Researcher: The target is a secreted protein or lipoprotein from Nocardiopsaceae. Its sequence is: MTSPTVRVSAAGFLLAAAVACTSNAEPDPPATSPPVSTAQPSPSPSAGNGAIAAYEGMWDAVVDASRDASSDHPELDKYATGDAAALMRQGMESVESSHVGKPSHDLTVKSAKPNANPSRVELRDCQDGSEWRPKGDPPSDQKDIRVDATVVKDALSWKVSALRIWGPGTC

The starting design is a 78-residue helical minibinder: DERERRRIIRRLMRRAMRRLREAGVYSLRMPFYLEAMAEELADRLVEELGVDLRGLEEAVAAHLDRLVDEAIEAAARR

This is the structural model for those sequences.
Amino acid sequence: MTSPTVRVSAAGFLLAAAVACTSNAEPDPPATSPPVSTAQPSPSPSAGNGAIAAYEGMWDAVVDASRDASSDHPELDKYATGDAAALMRQGMESVESSHVGKPSHDLTVKSAKPNANPSRVELRDCQDGSEWRPKGDPPSDQKDIRVDATVVKDALSWKVSALRIWGPGTC
Amino acid sequence: DERERRRIIRRLMRRAMRRLREAGVYSLRMPFYLEAMAEELADRLVEELGVDLRGLEEAVAAHLDRLVDEAIEAAARR
């Protein structure tokens, strides 16, 4: 049972302010100069950027292997580990013909925990694979696929440790 | 056992991809997508129904066959 609750907002009332601080006697306001705008602090980019680079590097290795239908790529372990590396290897083993193009990624950092042990970033990719196709095939109207990725810092490098690949149209 | 479950899924995946290749219906993302779908179904079967490895193999194989049939049929409608 949902009861509507009317919130009564208290109107602000006059406050008697006690002056509790020492005034600095700044003698005058000089001619108004605009303050230098303080730039909004940028989010610390290192964990997110490292995680994005590892995620894209992982897919770039898979894409490069797809050029000659290779079931292995020497750079995969640089960017992926654990269940993510296993899934990528399994996918590459099923590639049967040369491919051209590459998927495009639309990445969002869903969370960044640089102080976790290990440091961790969660990414979401809305991956468009329409230009990644067998050589000789026309471009296709493929639906985007959602990929969720966990990226961890392994020693000094970021690696994708887990992936969940959703079905087409899940973005 | 989880290791044997993964071996079963991998075998069924290779069979599914052979069917797609032989039918001339192939997309590089299919192995990645089908593997993820098979693992999710296997998890639900074990957790919700408590099936043994034989029942798991049969259900995952049937599911993958349906997905392959749908892909082949969709390609034929072009």
């Amino acid at each position: 049972m949902t009861s509507p609750t009317v919130r009564v907002s208290a109107a602000g009332f006059l406050l008697a302010a006690a002056v509790a601080c020492t005034s600095n006697a700044e003698p005058d306001p000089p001619a108004t100069s605009p303050p230098v705008s303080t730039a909004q602090p940028s989010p610390s980019p290192s964990a997110g950027n490292g995680a994005i680079a590892a995620y894209e590097g992982m897919w770039d290795a898979v894409v490069d292997a797809s050029r000659d239908a290779s079931s292995d790529h020497p750079e995969l372990d640089k960017y992926a580990t654990g269940d993510a590396a296993a899934l990528m290897r399994q996918g590459m083993e099923s590639v049967e013909s040369s491919h051209v193009g590459k998927p495009s990624h639309d990445l969002t950092v869903k969370s960044a925990k640089p102080n976790a042990n290990p440091s961790r970033v969660e990414l979401r990719d809305c991956q468009d694979g329409s230009e990644w196709r067998p050589k000789g095939d026309p471009p296709s109207d493929q639906k985007d696929i959602r990929v969720d990725a966990t990226v961890v810092k392994d020693a000094l490098s970021w690696k994708v440790s887990a992936l969940r690949i959703w079905g087409p149209g899940t973005c | 056992d989880e290791r044997e479950r993964r071996r079963i899924i991998r075998r069924l995946m290779r069979r599914a991809m052979r069917r797609l290749r032989e039918a001339g219906v192939y997309s590089l993302r299919m192995p990645f997508y089908l593997e993820a779908m098979a693992e999710e179904l296997a998890d639900r079967l074990v957790e919700e129904l408590g099936v043994d490895l034989r029942g798991l193999e049969e259900a995952v194989a049937a599911h993958l066959d349906r997905l392959v049939d749908e892909a082949i049929e969709a390609a034929a409608r072009r």

What is the site like?

Modeller: It spans target helices carrying Trp59 and Leu87, strands carrying Gln127 and Ile145, and loops carrying Trp132 and Gln142. All the structures and outcomes here are computed predictions of the interface, not measurements.

Researcher: The first step makes F32S and Y33I in the binder's second helix. What happens?

Modeller: The starting design has no reliable placement on the target, so neither old residue has contacts to describe. Computed binding goes down. The variant is also unplaced, leaving the cause unclear, and the start remains the current lead.

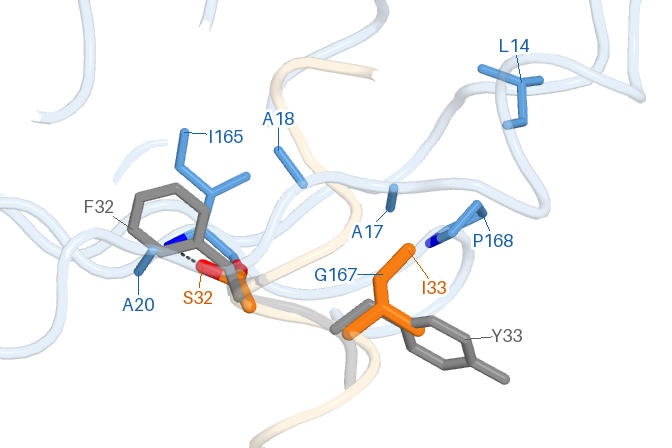
F32S and Y33I near target Ile165 and Pro168, with the old binder overlaid on the new pose, old side chains gray, new ones orange and target residues blue. Throughout, dashed lines are the polar contacts of just the one model drawn; the text counts only contacts that most of the models share.

Researcher: What about F32K with E35Q, in the same helix?

Modeller: Again the old residues have no known partners. The pair is predicted to weaken binding and is dropped, with no dependable pose to explain why.

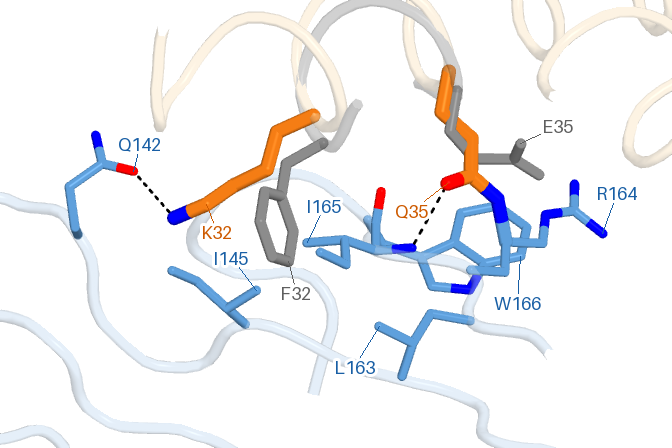
F32K and E35Q near target Ile145 and Trp166, with the old binder overlaid on the new pose.

Researcher: And Y26A, in the loop before that helix, with R29E inside it?

Modeller: Neither Tyr26 nor Arg29 has established contacts. These mutations are predicted to strengthen binding, and both carry forward. The binder now has a defined pose: its Glu29 lies against target Gln127, Gly129, Trp132 and Ile145, hydrogen bonding to Gln142 and the Gly129 backbone. Ala26 only grazes target Asp137. Glutamate may anchor the helix, though removing the bulky tyrosine could also matter.

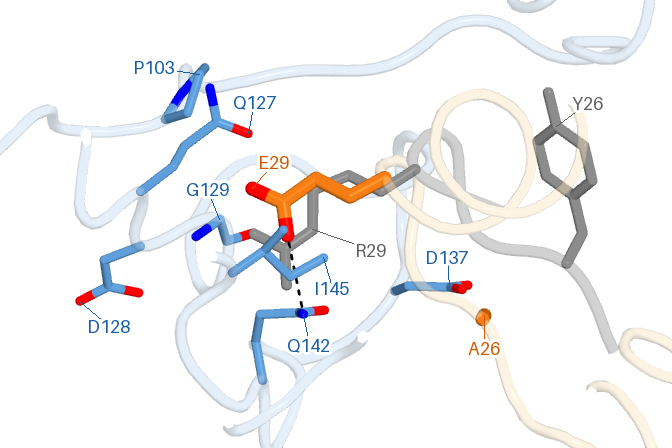
R29E and Y26A with target Gln127, Gly129, Asp137 and Gln142.

Researcher: Between those positions, what do S27L and L28Y do?

Modeller: Ser27 hydrogen bonds to target Gln142, and Leu28 nestles against target Val95, His99 and Trp132. Computed binding goes down sharply, and the pose becomes uncertain. Losing the hydroxyl or crowding in a ring could be responsible. Neither mutation is kept.

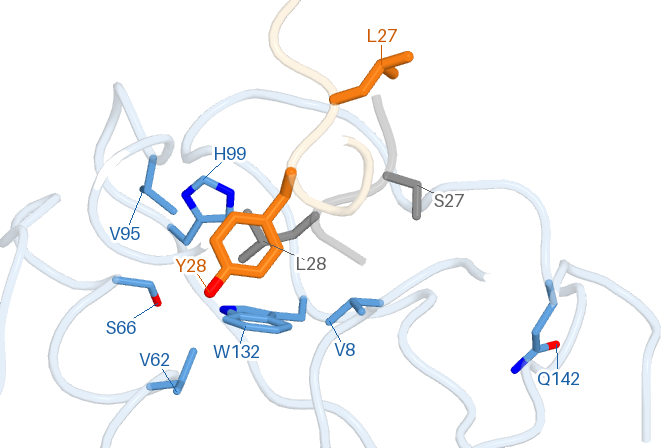
L28Y and S27L with target Val95, His99, Trp132 and Gln142.

Researcher: How does R78E, at the binder's tail, fare?

Modeller: Arg78 forms a salt bridge and a backbone hydrogen bond with target Asp141, while sitting near the target's positive Lys143. The reversal is predicted to be strongly deleterious. No reliable pose remains, perhaps because the Asp141 pairing is gone, so arginine stays.

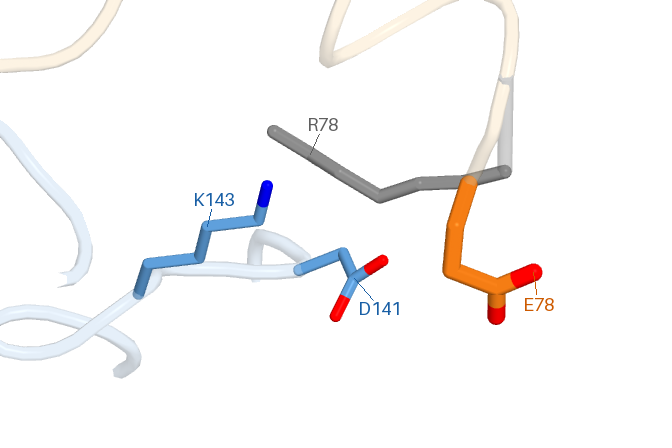
R78E overlaid on the earlier pose, with target Asp141 and Lys143.

Researcher: What about F32M with A74N, in the third helix?

Modeller: Phe32 sits among target Trp59, Val62, Met88, Gly91 and Met92, while Ala74 has no consistent partner. This step is predicted to weaken binding greatly and is discarded. The binder's placement is unresolved. That hydrophobic patch may prefer a broad, rigid ring, but A74N could share the blame.

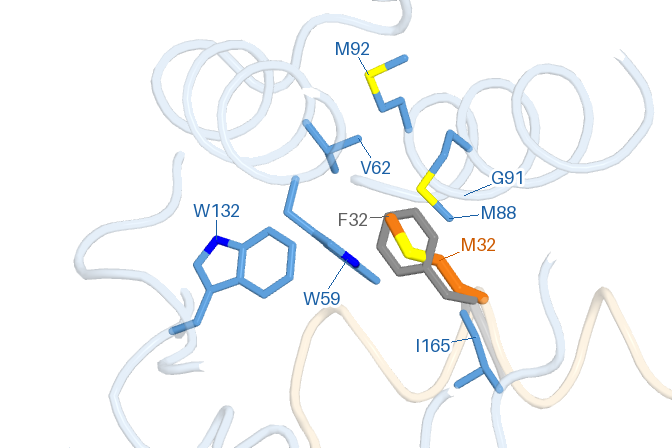
F32M with target Trp59, Val62, Met88 and Met92.

Researcher: And R78L, back at the tail?

Modeller: It replaces the same arginine that pairs with target Asp141. Computed binding goes far down, with no trustworthy pose, so the current lead stands. Since uncharged leucine suffers as glutamate does, losing arginine's interactions seems a better explanation than charge repulsion alone.

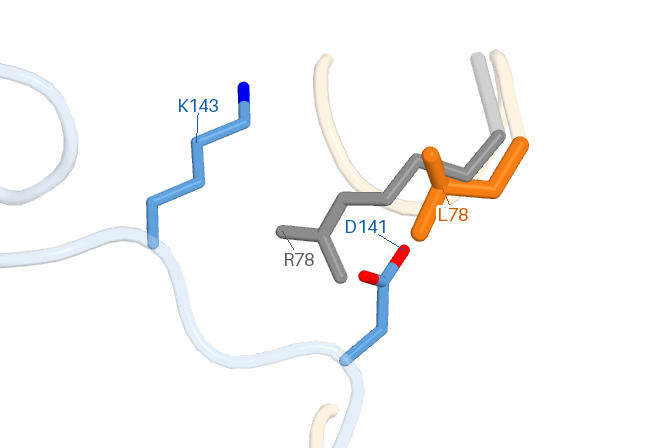
R78L overlaid on the earlier pose, with target Asp141 and Lys143.

Researcher: What follows from L28Y with E29W, early in the second helix?

Modeller: Leu28 touches target Val95, His99 and Trp132, and Glu29 hydrogen bonds to target Gly129 and Gln142. The combination is predicted to be deleterious and is set aside. Its pose is uncertain; two large rings may fit poorly here, and tryptophan cannot accept hydrogen bonds as glutamate does.

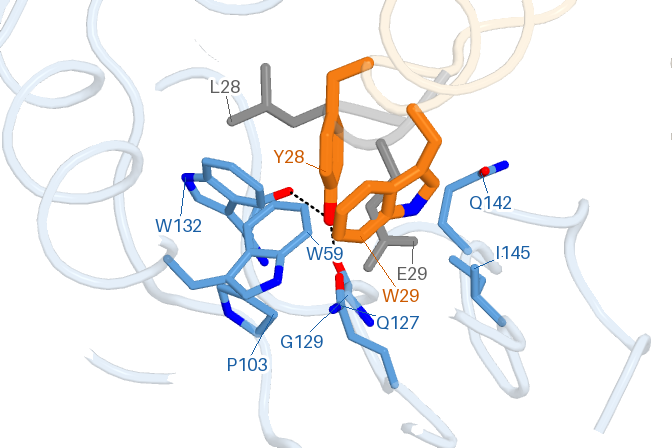
E29W and L28Y with target Gln127, Gly129, Trp132 and Gln142.

Researcher: How about S27T in the loop and P31Q in the second helix?

Modeller: Ser27 bonds to target Gln142, and Pro31 rests on target Gly91 and Ser94. Computed binding goes up substantially, making this the current lead. Thr27 keeps the hydrogen bond and adds packing against target Gly129, Ser130 and Gln142. Gln31 hydrogen bonds to the target's Gly91 backbone and touches Ser94 and Val95. In the first helix, binder Arg6 gains a bond to target Gln90, and Arg10 and Arg14 reach target Glu93, although Glu29 leaves target Trp132. Threonine's extra methyl and glutamine's hydrogen-bond donor may both help, but their contributions cannot be separated.

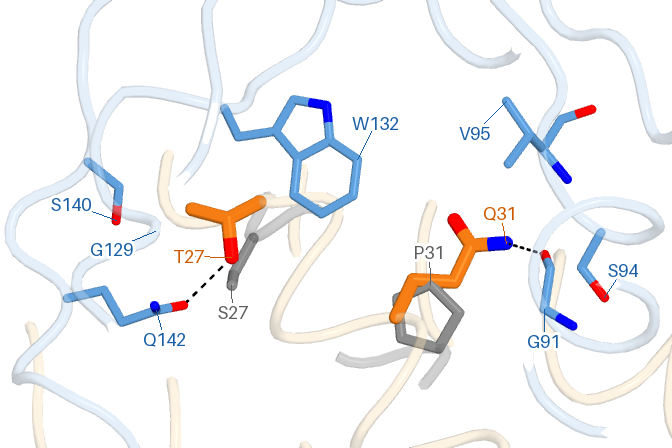
S27T and P31Q with target Gly91, Ser94, Val95 and Gln142.

Researcher: What do E29M and F32I do in the second helix?

Modeller: Glu29 still bonds to target Gly129 and Gln142, while Phe32 contacts target Trp59, Val62, Met88, Gly91 and Trp132. The pair is predicted to weaken binding and is not kept. Met29 packs in glutamate's place, also reaching target Trp59 and Trp132, but makes no hydrogen bonds. Ile32 touches target Trp59, Leu87 and Trp132, and the first helix loses its recent gains. Hydrophobic contact alone apparently cannot replace the polar anchor and ring together.

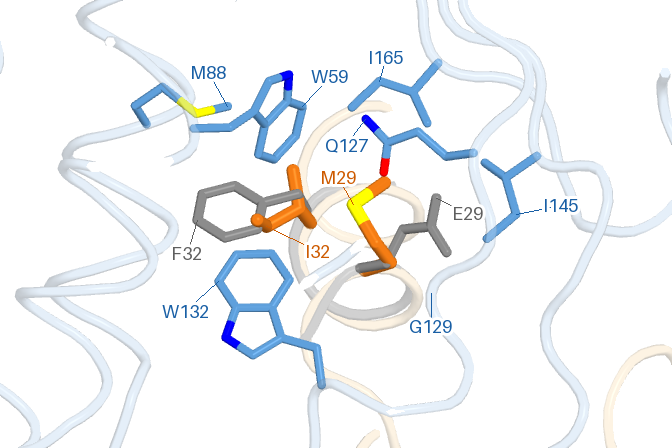
E29M and F32I with target Trp59, Met88, Gly129 and Trp132.

Researcher: And R21F in the first helix with Y33L in the second?

Modeller: Arg21 touches target Pro134 and forms a salt bridge with Asp137. Tyr33 lies along target Ile165 through Pro168. Computed binding goes down steeply, leaving no dependable pose, and both mutations are dropped. The missing charge pair, the missing aromatic surface or both could account for it.

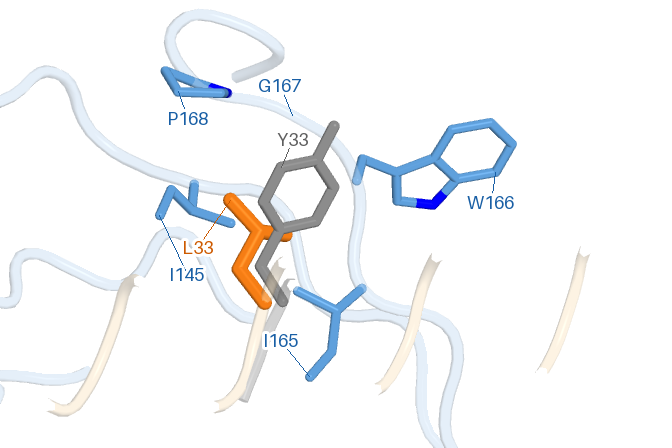
Y33L with target Ile165, Trp166, Gly167 and Pro168.

Researcher: What about R10E and E35D, on those same two helices?

Modeller: Arg10 leans on target Glu93, and Glu35 on target Leu87, Gln90 and Gly91. This step is predicted to be highly deleterious, so the current lead holds. Glu10 merely brushes target Ala86 and Gln90, Asp35 retains only target Leu87, and binder Arg6 and Arg14 lose polar contacts. Plausibly, the target's Glu93 repels the new acid, while the shorter aspartate lacks reach.

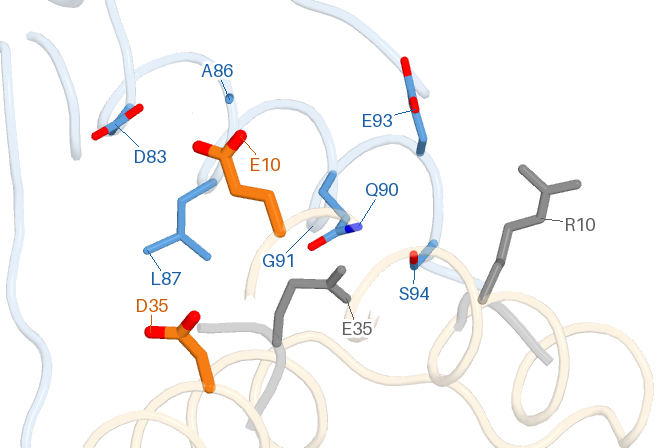
E35D and R10E with target Leu87, Gln90 and Glu93.

Researcher: How does L28M fare in the second helix?

Modeller: Leu28 contacts target Val95, His99 and Trp132, sharing a backbone-to-backbone hydrogen bond with the last. The mutation is predicted to be beneficial and joins the current lead. Met28 keeps all of that and reaches target Ser66. Binder Gln31 trades packing for a hydrogen bond with target Ser94, while Arg14 loses its bond to target Glu93 and Thr27 leaves target Ser130. A long, flexible chain probably suits this pocket better than leucine or a bulky ring.

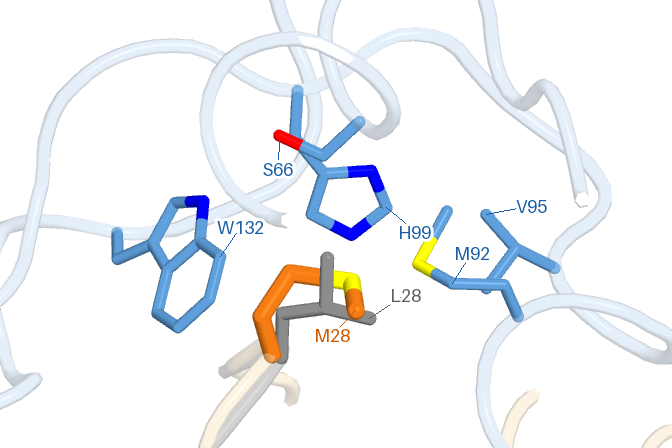
L28M with target Ser66, Val95, His99 and Trp132.

Researcher: What of R10D with R18A, both in the first helix?

Modeller: Arg10 now touches target Glu93 and Ser94, forming a salt bridge with the former, and Arg18 forms one with target Glu96. The pair is predicted to weaken binding severely and is discarded. Neither new residue holds a contact, the pose shifts, and binder Arg6 and Arg14 lose interactions, though Phe32 gains target Ile165. An acid near target Glu93 is again suspect, but so is the lost Glu96 pairing.

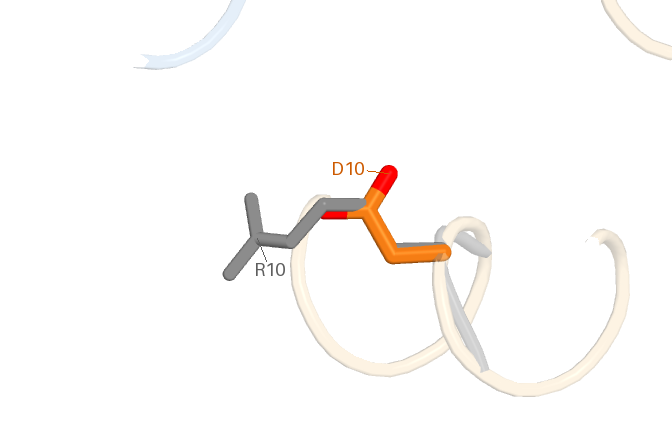
R10D, with the old binder overlaid on the new pose.

Researcher: And E39Q, farther along the second helix?

Modeller: Glu39 rests against target Gln90. The mutation is predicted to be neutral and is not adopted. Gln39 hydrogen bonds to the same residue, suggesting that acid and amide serve about equally here.

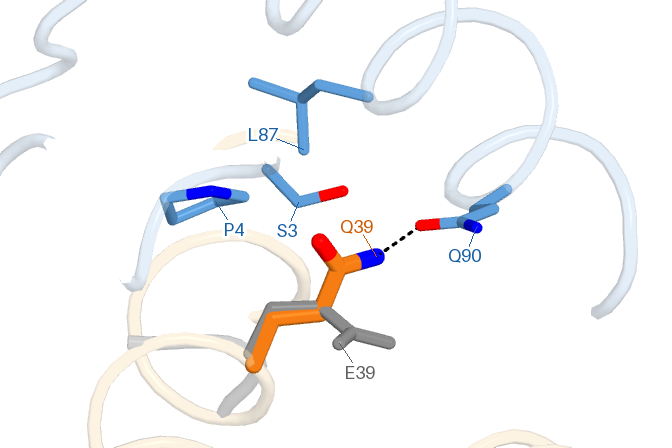
E39Q with target Leu87 and Gln90.

Researcher: What about M13V in the first helix and V25L in the following loop?

Modeller: Met13 only skims target Ser94, as Val25 does target Ser140. Computed binding is essentially unchanged, and the current lead stays. Val13 settles against target Ser94, while Leu25 grazes target Ser140 and Gln142. Hydrogen bonds gained by binder Arg14 and Gly24 may offset those lost by Arg6 and Gln31.

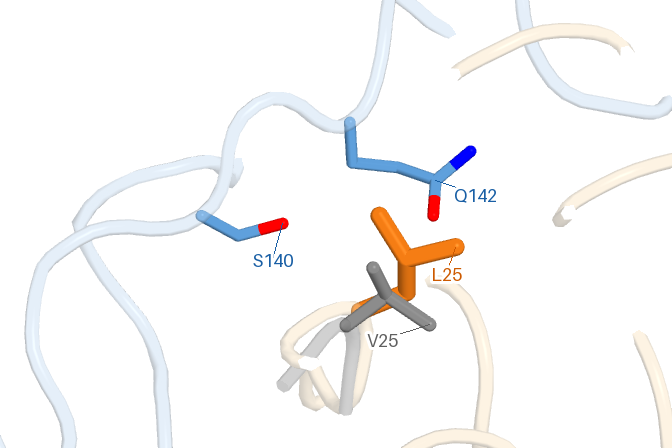
V25L with target Ser140 and Gln142.

Researcher: How about A26L in that loop with E35L in the second helix?

Modeller: Ala26 touches target Pro134, and Glu35 touches target Leu87, Gln90 and Gly91. Computed binding goes down, so neither is retained. Leu26 keeps its partner, but Leu35 loses target Gly91. Binder Arg14, Thr27 and Glu39 gain contacts while Arg6 and Gln31 lose some. Disturbing Gln31 may matter, but these mixed changes give no clear explanation.

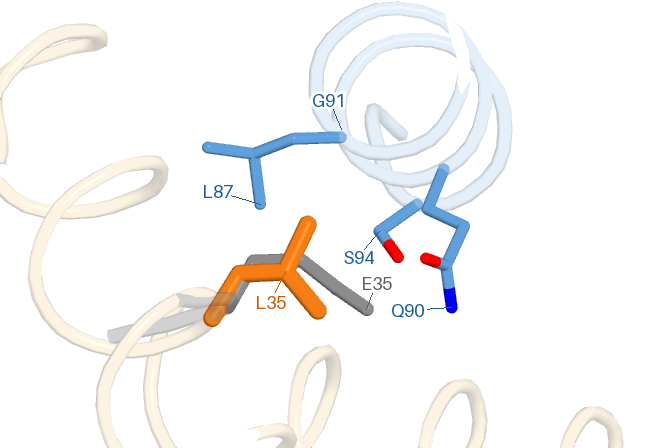
E35L with target Leu87, Gln90, Gly91 and Ser94.

Researcher: And R10I, in the first helix?

Modeller: Arg10 lies against target Glu93 and Ser94, with its salt bridge to Glu93. The swap is predicted to be neutral and is not carried forward. Ile10 touches both residues, and binder Arg14 gains hydrogen bonds to their backbones. The salt bridge thus looks dispensable, and the earlier losses may reflect the added negative charge or the accompanying mutations.

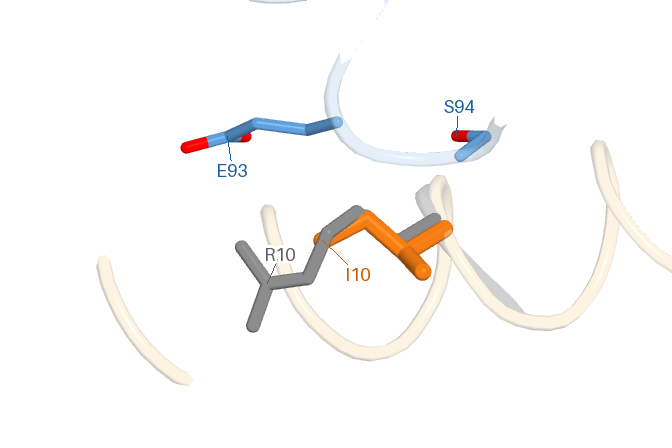
R10I with target Glu93 and Ser94.

Researcher: Which design comes out best overall?

Modeller: The one carrying Y26A, S27T, L28M, R29E and P31Q, which has a confidently modelled interface and far stronger predicted binding than the start. Its sequence is: DERERRRIIRRLMRRAMRRLREAGVATMEMQFYLEAMAEELADRLVEELGVDLRGLEEAVAAHLDRLVDEAIEAAARR

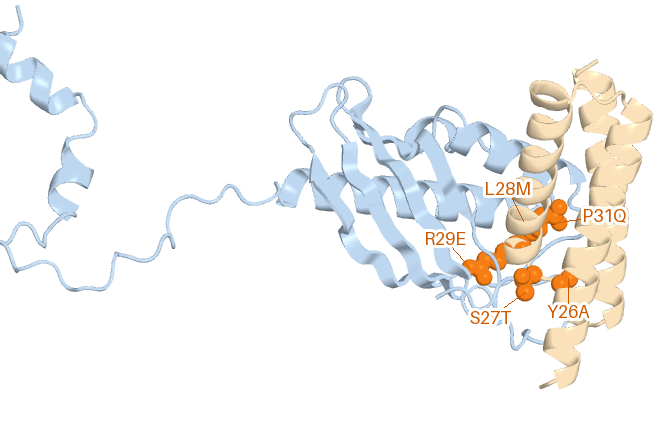
The final complex, with the target pale blue, the binder pale orange and side chains that differ from the start as orange spheres.

Researcher: So what does this target want from a binder?

Modeller: The predictions favor an interface centered on the binder's second helix: flexible, hydrophobic Met28 beside target Val95 and Trp132, aromatic Phe32 against target Trp59 and Met88, and aromatic Tyr33 along target Ile165 to Pro168. Around these they favor hydrogen bonds, from Thr27 and Glu29 to target Gln142, Glu29 to target Gly129, and Gln31 to target Gly91 and Ser94. Binder arginines at 6, 18, 21 and 78 meet the target's acidic Glu93, Glu96, Asp137 and Asp141, while position 10 accepts arginine or isoleucine.

They disfavor replacing Arg78 with glutamate or leucine. More tentatively, because these mutations come in pairs, they disfavor acids at 10, tyrosine at 28, hydrophobic residues at 27 or 29, removing the rings at 32 and 33, and replacing Glu35.